# Designing a minibinder against a YbaK domain protein

The target is a bacterial YbaK/aminoacyl-tRNA synthetase-associated domain-containing protein.

Target sequence: MQKIYDTLVQLHIPYQEHTHPAIFTSAEAAKYFEHIPGAHVKNLFLRNRNGNQHYLAVVLDHKKVDLKQLAKSLNESQLGFASPERLMKYLNVTPGSVSALGLIFDTAHHVNVLVDQDCAQYGSINLHPNDNTKTLTVGWSDFKKYLDWCGNPTRDIVFDARN

Starting binder sequence: NPMLEAAKALLAYFEREYAAQPEKSPHLEFLAENTRDAVAGLEKALADGDQGLIAWYEQIASVLIDNGPIYGEDEAEKERRRNQ

A model of the two together, with the target as the first chain:
Amino acid sequence: MQKIYDTLVQLHIPYQEHTHPAIFTSAEAAKYFEHIPGAHVKNLFLRNRNGNQHYLAVVLDHKKVDLKQLAKSLNESQLGFASPERLMKYLNVTPGSVSALGLIFDTAHHVNVLVDQDCAQYGSINLHPNDNTKTLTVGWSDFKKYLDWCGNPTRDIVFDARN
Amino acid sequence: NPMLEAAKALLAYFEREYAAQPEKSPHLEFLAENTRDAVAGLEKALADGDQGLIAWYEQIASVLIDNGPIYGEDEAEKERRRNQ
């Protein structure tokens, strides 16, 4: 957790911090955060069928994710969810606190990052600093700068709910 | 827990659809596997009172539900999918 904040400072990335109780339902999350601007996202930790590729998908929270279509766009036969054990192994985080800010802990750059292209229109993005009682609001260009610093393979993806 | 009940219904749906296929779909098989894991994980998380794992598996279940029968799908749409 402190490494995330230290990295933001090192990169000269300003952020606004919001402290809140741990949110356990989608309805609670939507209600609590409705007044905070910026993209609100879900973080999906995915794997291919044989488990040798892992993906962190950062998707606008209201969008439905078509796993078959996503697998096809990634040249994967199937996609599914990685286990909490894999989450700890590659991202050093417990469930409930997963975010792209935690990619700095993946020093082997094993995790492939998939970013919802539509997040850009919000100007900023809201992410946990590996602590689900805190949310950091970061400017969109600064978030991309952070991802570049982490060095993981990264793709901007079109997650179209109408497809 | 409403999400657990929804995930169980989804699991039954995926298992039924997989069994009914003359040519077994690997995608449907993997969805069923993921849904089974999510049901088991959510059951254990609820029993343990582990709020982080509950939230984790509820999110997974929500995505899997989006990859199953569309919510609000009427009986005519279900019948069309069944007959495809």

Every structure and binding outcome described here comes from computation, not from experiment.

## Trial 1: Q59L/E73R

With Q59L/E73R, both in binder helix 3, the modelled interface improves over the starting design. Binder Q59 rests against target L44, whereas leucine reaches both L44 and K42. A medium-sized hydrophobic side chain plausibly suits the target's leucine and the aliphatic stem of its lysine.

Binder E73 has no steady partner, and its replacement sits near target R162, a potentially repulsive pairing. Elsewhere, binder W56 gains contact with target P84, binder I70 meets target D66, and binder K78 approaches the like charge of target K68. Q59L seems the likelier source of the gain, but the substitutions are not tested apart. Both are carried forward in the new parent, the best design so far.

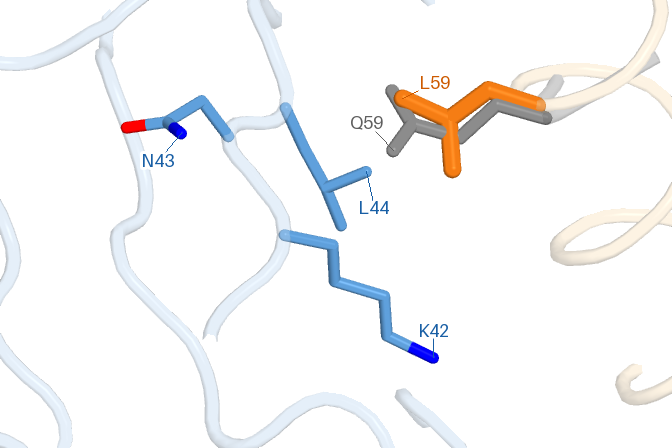
Q59L beside target K42, N43 and L44, with the old side chain gray, the new one orange and target residues blue. In every panel, a dashed line is a polar contact in that particular model; the text follows the consensus of the predictions, so the two can differ.

## Trial 2: L64M

L64M scores about level with the parent and is not kept. In helix 3, binder L64 lies against target F81. Methionine preserves that contact and also reaches target L67. The cost of ordering a more flexible side chain may offset the extra packing.

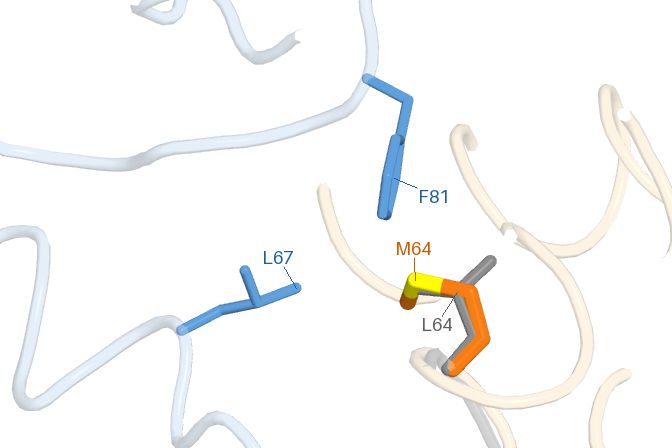
L64M with target L67 and F81.

## Trial 3: L31Y

Predicted affinity is lower with L31Y, so the parent stands. This helix 2 position only grazes the target, at L67 with leucine and at Q78 with tyrosine. The larger changes occur around it: binder H27 trades its contact with target K68 for a backbone hydrogen bond to Q78, binder E29 loses its salt bridge to target R49, and binder L53 leaves target P84. The bulky ring probably alters how the helices sit on the target.

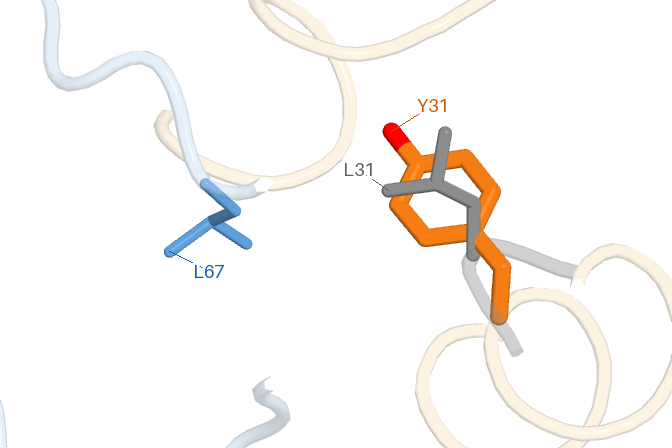
L31Y near target L67.

## Trial 4: Y57R/R73H

Y57R/R73H ranks far worse and is discarded. In the parent's helix 3, Y57 brushes target P84 and R73 lies near target R162. The variant cannot be placed reliably on the target, so there are no new contacts to interpret. One substitution replaces an aromatic ring with a charge and the other largely removes a charge, but this trial alone cannot divide the blame.

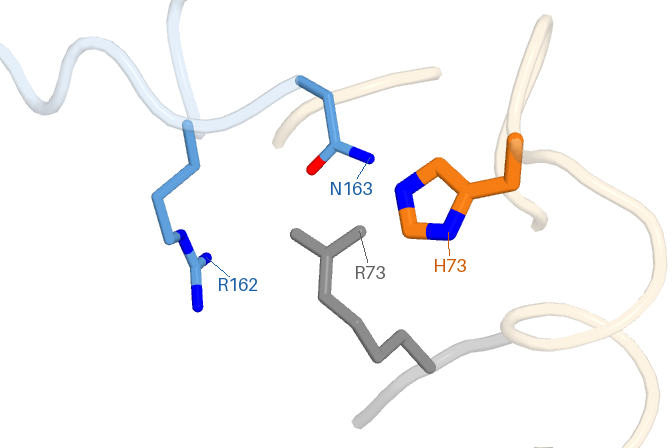
R73H near target R162 and N163, with the variant laid onto the parent's pose.

## Trial 5: Y57K

Y57K scores far below the parent and is dropped. Again no trustworthy bound arrangement emerges, this time after a single substitution. Both variants with a positive charge at binder position 57 fare badly, which suggests that Y57R contributes to the previous loss. The tyrosine's light contact with target P84 does not explain so large an effect. Its ring may support the binder's own fold, or a charge may be poorly tolerated here.

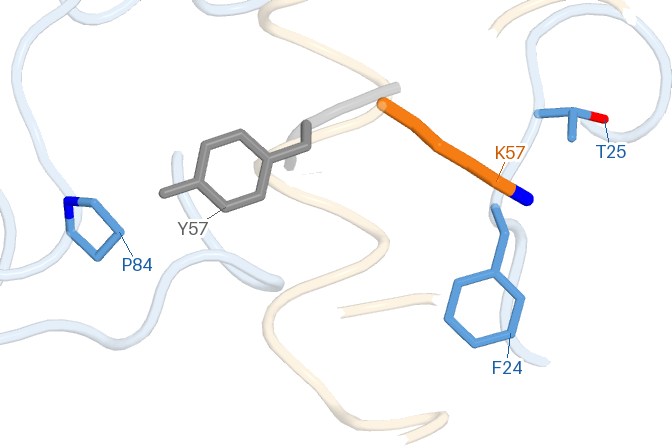
Y57K laid onto the parent's pose, with target F24, T25 and P84.

## Trial 6: R73K

R73K leaves predicted affinity essentially unchanged, and arginine stays. In helix 3, binder R73 is close to target R162, while lysine finds no lasting partner. Losing that like-charge pairing brings no evident benefit, so it probably costs little in the first place.

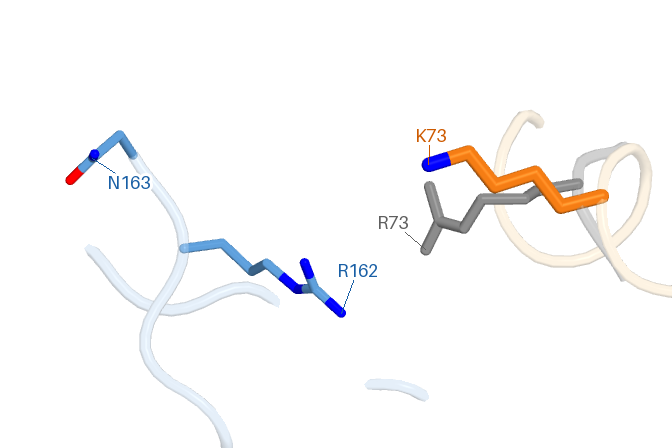
R73K beside target R162 and N163.

## Trial 7: I60M/D66W

The modelled interface deteriorates with I60M/D66W, and neither helix 3 substitution is kept. Binder position 60 touches target F81 with either side chain. At binder position 66, aspartate lies against target K64, and tryptophan spreads across target K64, V65 and D66, covering more surface but removing a negative charge beside a lysine.

Helix 2 contacts shift too. Binder P26 and E29 lose their polar links to target R49, although P26 still touches it, and binder H27 switches from target K68 to Q78. These changes may outweigh the added packing, and either substitution could be responsible.

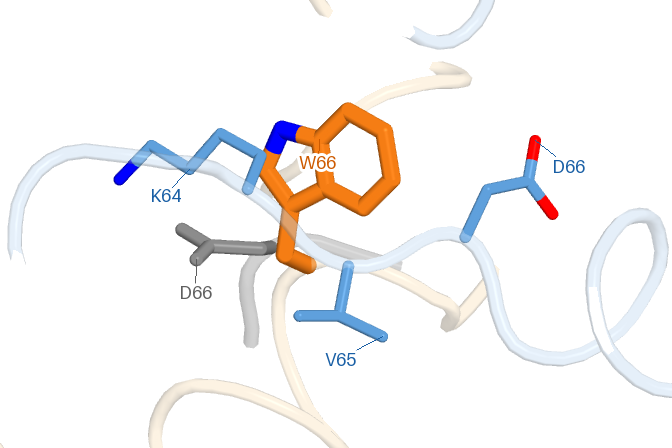
D66W in the binder, with target K64, V65 and D66.

## Trial 8: V63P

The V63P variant is predicted to bind far more weakly and is rejected. Binder V63 nestles against target L44 and F81, whereas proline leaves both and touches target L67. Proline also lacks the amide hydrogen needed for a helical hydrogen bond, so it probably distorts helix 3. Consistent with a wider disturbance, binder P26 and E29 lose their bonds to target R49, and binder H27 parts from target K68.

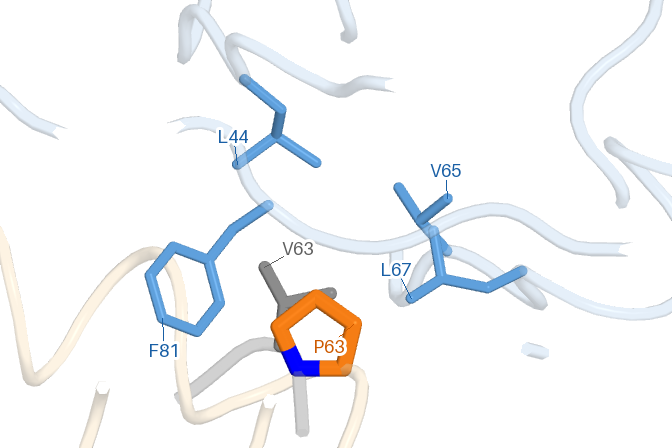
V63P among target L44, V65, L67 and F81.

## Trial 9: F30L

F30L ranks worse than the parent, which keeps its phenylalanine. From helix 2, binder F30 spans target R47, R49, Q78, L79 and G80. Leucine reaches only Q78 and L79, and the backbone hydrogen bond from binder P26 to target R49 disappears. Hydrophobicity alone seems insufficient: a broad, flat ring can cover a glycine-containing strand and nearby arginines in a way that a smaller, branched side chain cannot.

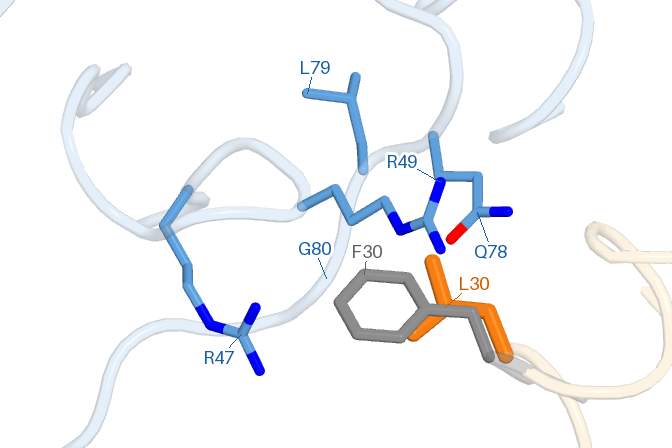
F30L with target R47, R49, Q78, L79 and G80.

## Trial 10: P69E

Predicted affinity is higher with P69E. Binder P69, in helix 3, makes no persistent contact with the target, while glutamate forms a salt bridge with target K64. Binder K78 also no longer sits close to the like charge of target K68. The gain may come from giving target K64 a polar partner, from relieving the helix of a proline, or from both. The parent now carries Q59L/P69E/E73R.

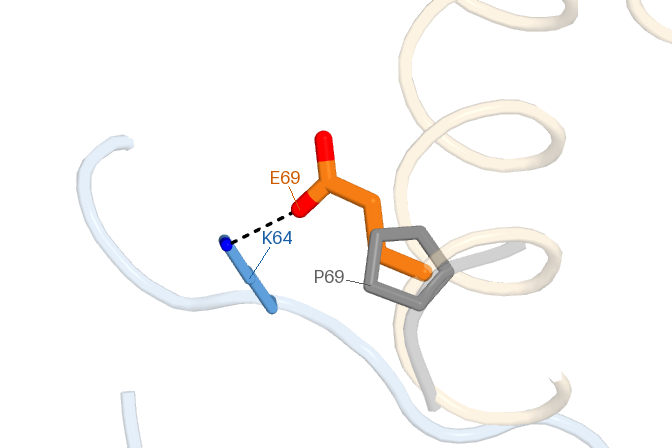
P69E beside target K64.

## Trial 11: F30Y

F30Y makes no appreciable difference to the ranking and is not adopted. Tyrosine covers target R49, Q78, L79 and G80, just as phenylalanine does in the current parent. Taken with F30L, this suggests that the aromatic ring is what matters at this helix 2 position, and that the hydroxyl is tolerated but adds little.

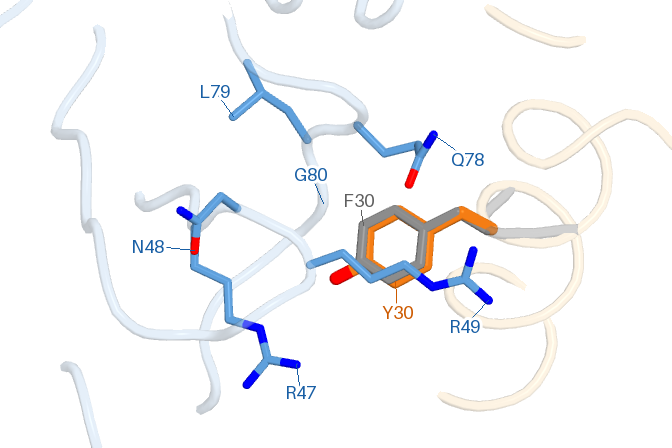
F30Y with target R47, N48, R49, Q78, L79 and G80.

## Trial 12: V39I/W56F

V39I/W56F scores on a par with the parent, which is retained. Binder position 39, in helix 2, has no stable target contact with either side chain. In helix 3, binder W56 lies against target F45, P95 and V98, while phenylalanine keeps P95 and otherwise meets target P84 and L87. This hydrophobic patch appears to accept either ring, although opposing effects of the two substitutions cannot be excluded.

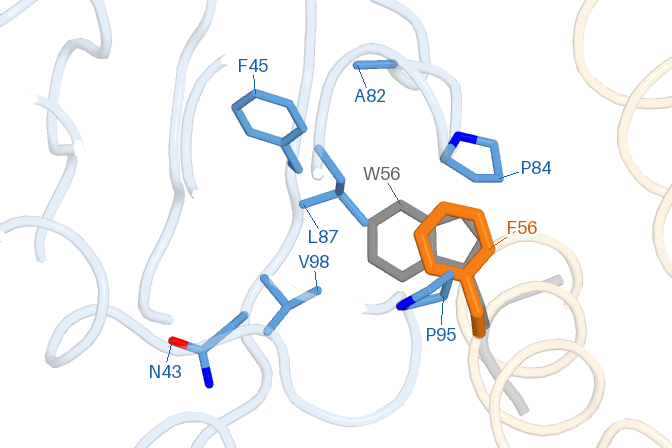
W56F among target F45, P84, L87, P95 and V98.

## Trial 13: I70Y

With I70Y, predicted affinity stays about the same, so the parent is unchanged. Binder I70, in helix 3, touches target D66. Tyrosine keeps that contact, reaches target R162 and hydrogen bonds to its backbone. Binder E33 also gains a salt bridge to target R47, and binder V63 meets target L67. The added contacts do not explain the flat result. Target R162 is near the end of the chain, where mobility may make a bond worth little.

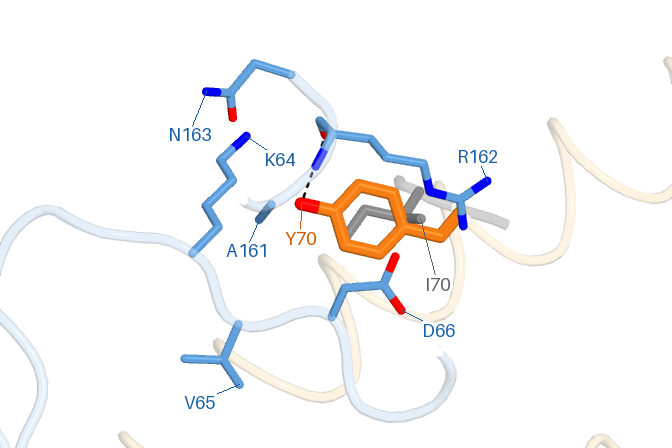
I70Y with target K64, V65, D66, A161, R162 and N163.

## Trial 14: N34Y/I60Y

The N34Y/I60Y variant is predicted to bind more weakly and is set aside. In helix 2, binder N34 sits against target G80 and hydrogen bonds to the backbone of target F81. Tyrosine gives up that bond for one to target Q78, and lies over L79 and G80. Binder position 60, in helix 3, remains in contact with target F81.

Helix 3 gains some packing elsewhere, but binder F30 loses target L79 and G80, and binder E29 loses its salt bridge to target R49. Binder Y34 may be displacing F30 from the strand, though a contribution from I60Y cannot be ruled out.

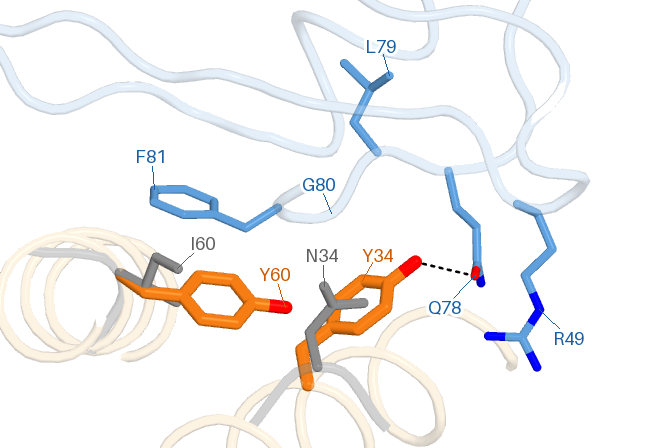
N34Y/I60Y with target R49, Q78, L79, G80 and F81.

## Trial 15: E29Q

E29Q ranks alongside the parent and is not carried forward. The salt bridge from binder E29, in helix 2, to target R49 gives way to a glancing contact. The bridge therefore seems to contribute little, as is common for ion pairs that compete with water. Its loss in several earlier trials is unlikely to be the main reason those variants score poorly.

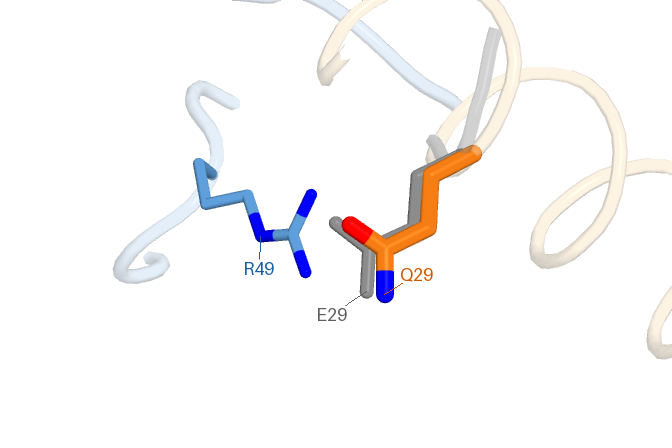
E29Q beside target R49.

## Trial 16: E69Q

The modelled interface holds steady with E69Q, and the parent keeps glutamate. Glutamine replaces the salt bridge to target K64 with a hydrogen bond. The benefit of P69E thus appears not to require a negative charge. Both side chains offer a polar contact and both free helix 3 of proline, so those two explanations remain unseparated.

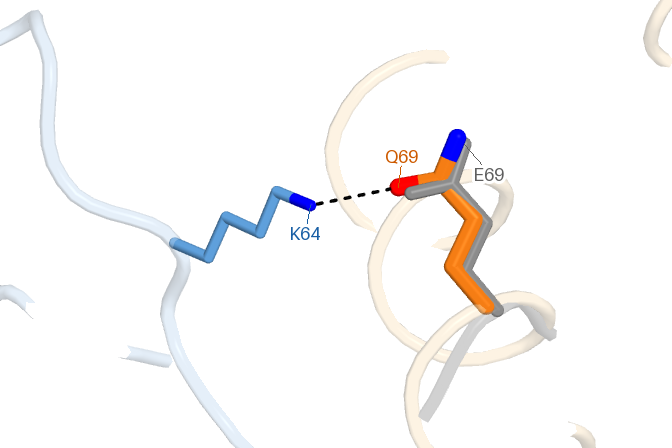
E69Q beside target K64.

## Trial 17: Q51M/L59W

Q51M/L59W scores below the parent and is not kept. Both helix 3 positions retain their partners: binder position 51 touches target F24, and binder position 59 touches target K42 and L44. Binder W56, however, loses contact with target F45. A second tryptophan one helical turn away may crowd it, but the effect of Q51M is not isolated.

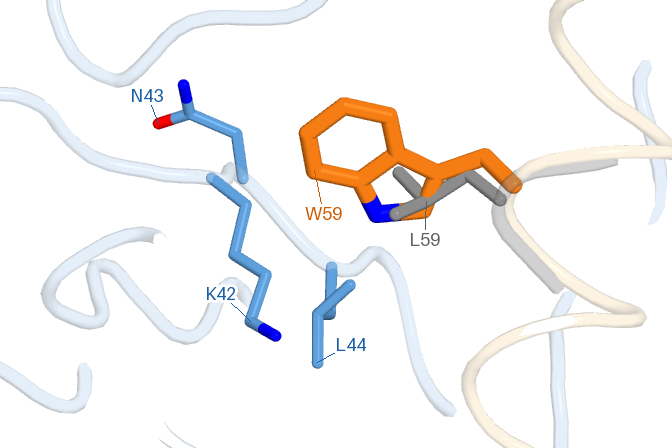
L59W with target K42, N43 and L44.

## The final design and what the target favors

The best design overall is the one from trial 10, carrying Q59L/P69E/E73R. It ranks far better than the starting design, and its interface is predicted with confidence.

Final binder sequence: NPMLEAAKALLAYFEREYAAQPEKSPHLEFLAENTRDAVAGLEKALADGDQGLIAWYELIASVLIDNGEIYGRDEAEKERRRNQ

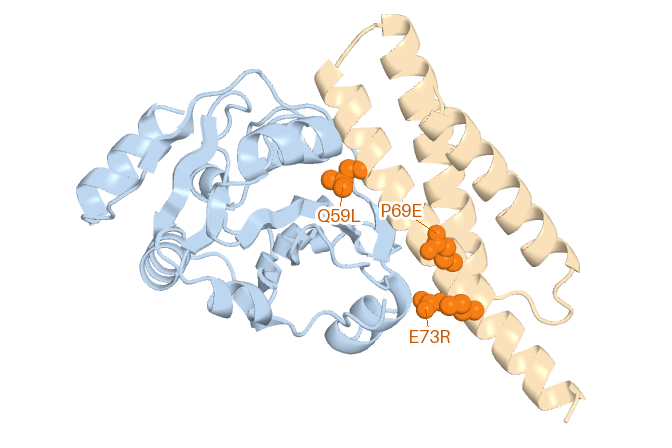
The final complex, with the target pale blue, the binder pale orange and the side chains changed by Q59L/P69E/E73R as orange spheres.

The predictions favor a binder whose helix 3 lays fitted hydrophobic side chains across target K42, L44 and F81. Binder L59, I60, V63 and L64 form this face, and methionine serves about equally at position 64. Binder position 56 suits an aromatic ring near target P95, and binder Y57 is best retained despite its modest contact with target P84. Farther along, binder N67 hydrogen bonds to the backbone of target V65 and L67, though no trial tests its importance. At binder position 69, a polar residue that reaches target K64, either glutamate or glutamine, is favored over proline.

On helix 2, the predictions favor phenylalanine or tyrosine at binder position 30, covering target R49 and Q78 to G80. They also support keeping binder N34 and its bond to the backbone of target F81, although that evidence comes from a paired substitution. The charge on binder E29 appears dispensable.

The clearest changes to avoid are proline at binder position 63 and a positive charge at 57, followed by leucine at 30 and tyrosine at 31. Variants with large aromatics at binder positions 34, 59, 60 or 66 also rank worse, always with another substitution present. Extra contacts alone do not reliably raise predicted affinity for this target, which appears to favor regular helices and side chains that fit without displacing their neighbors.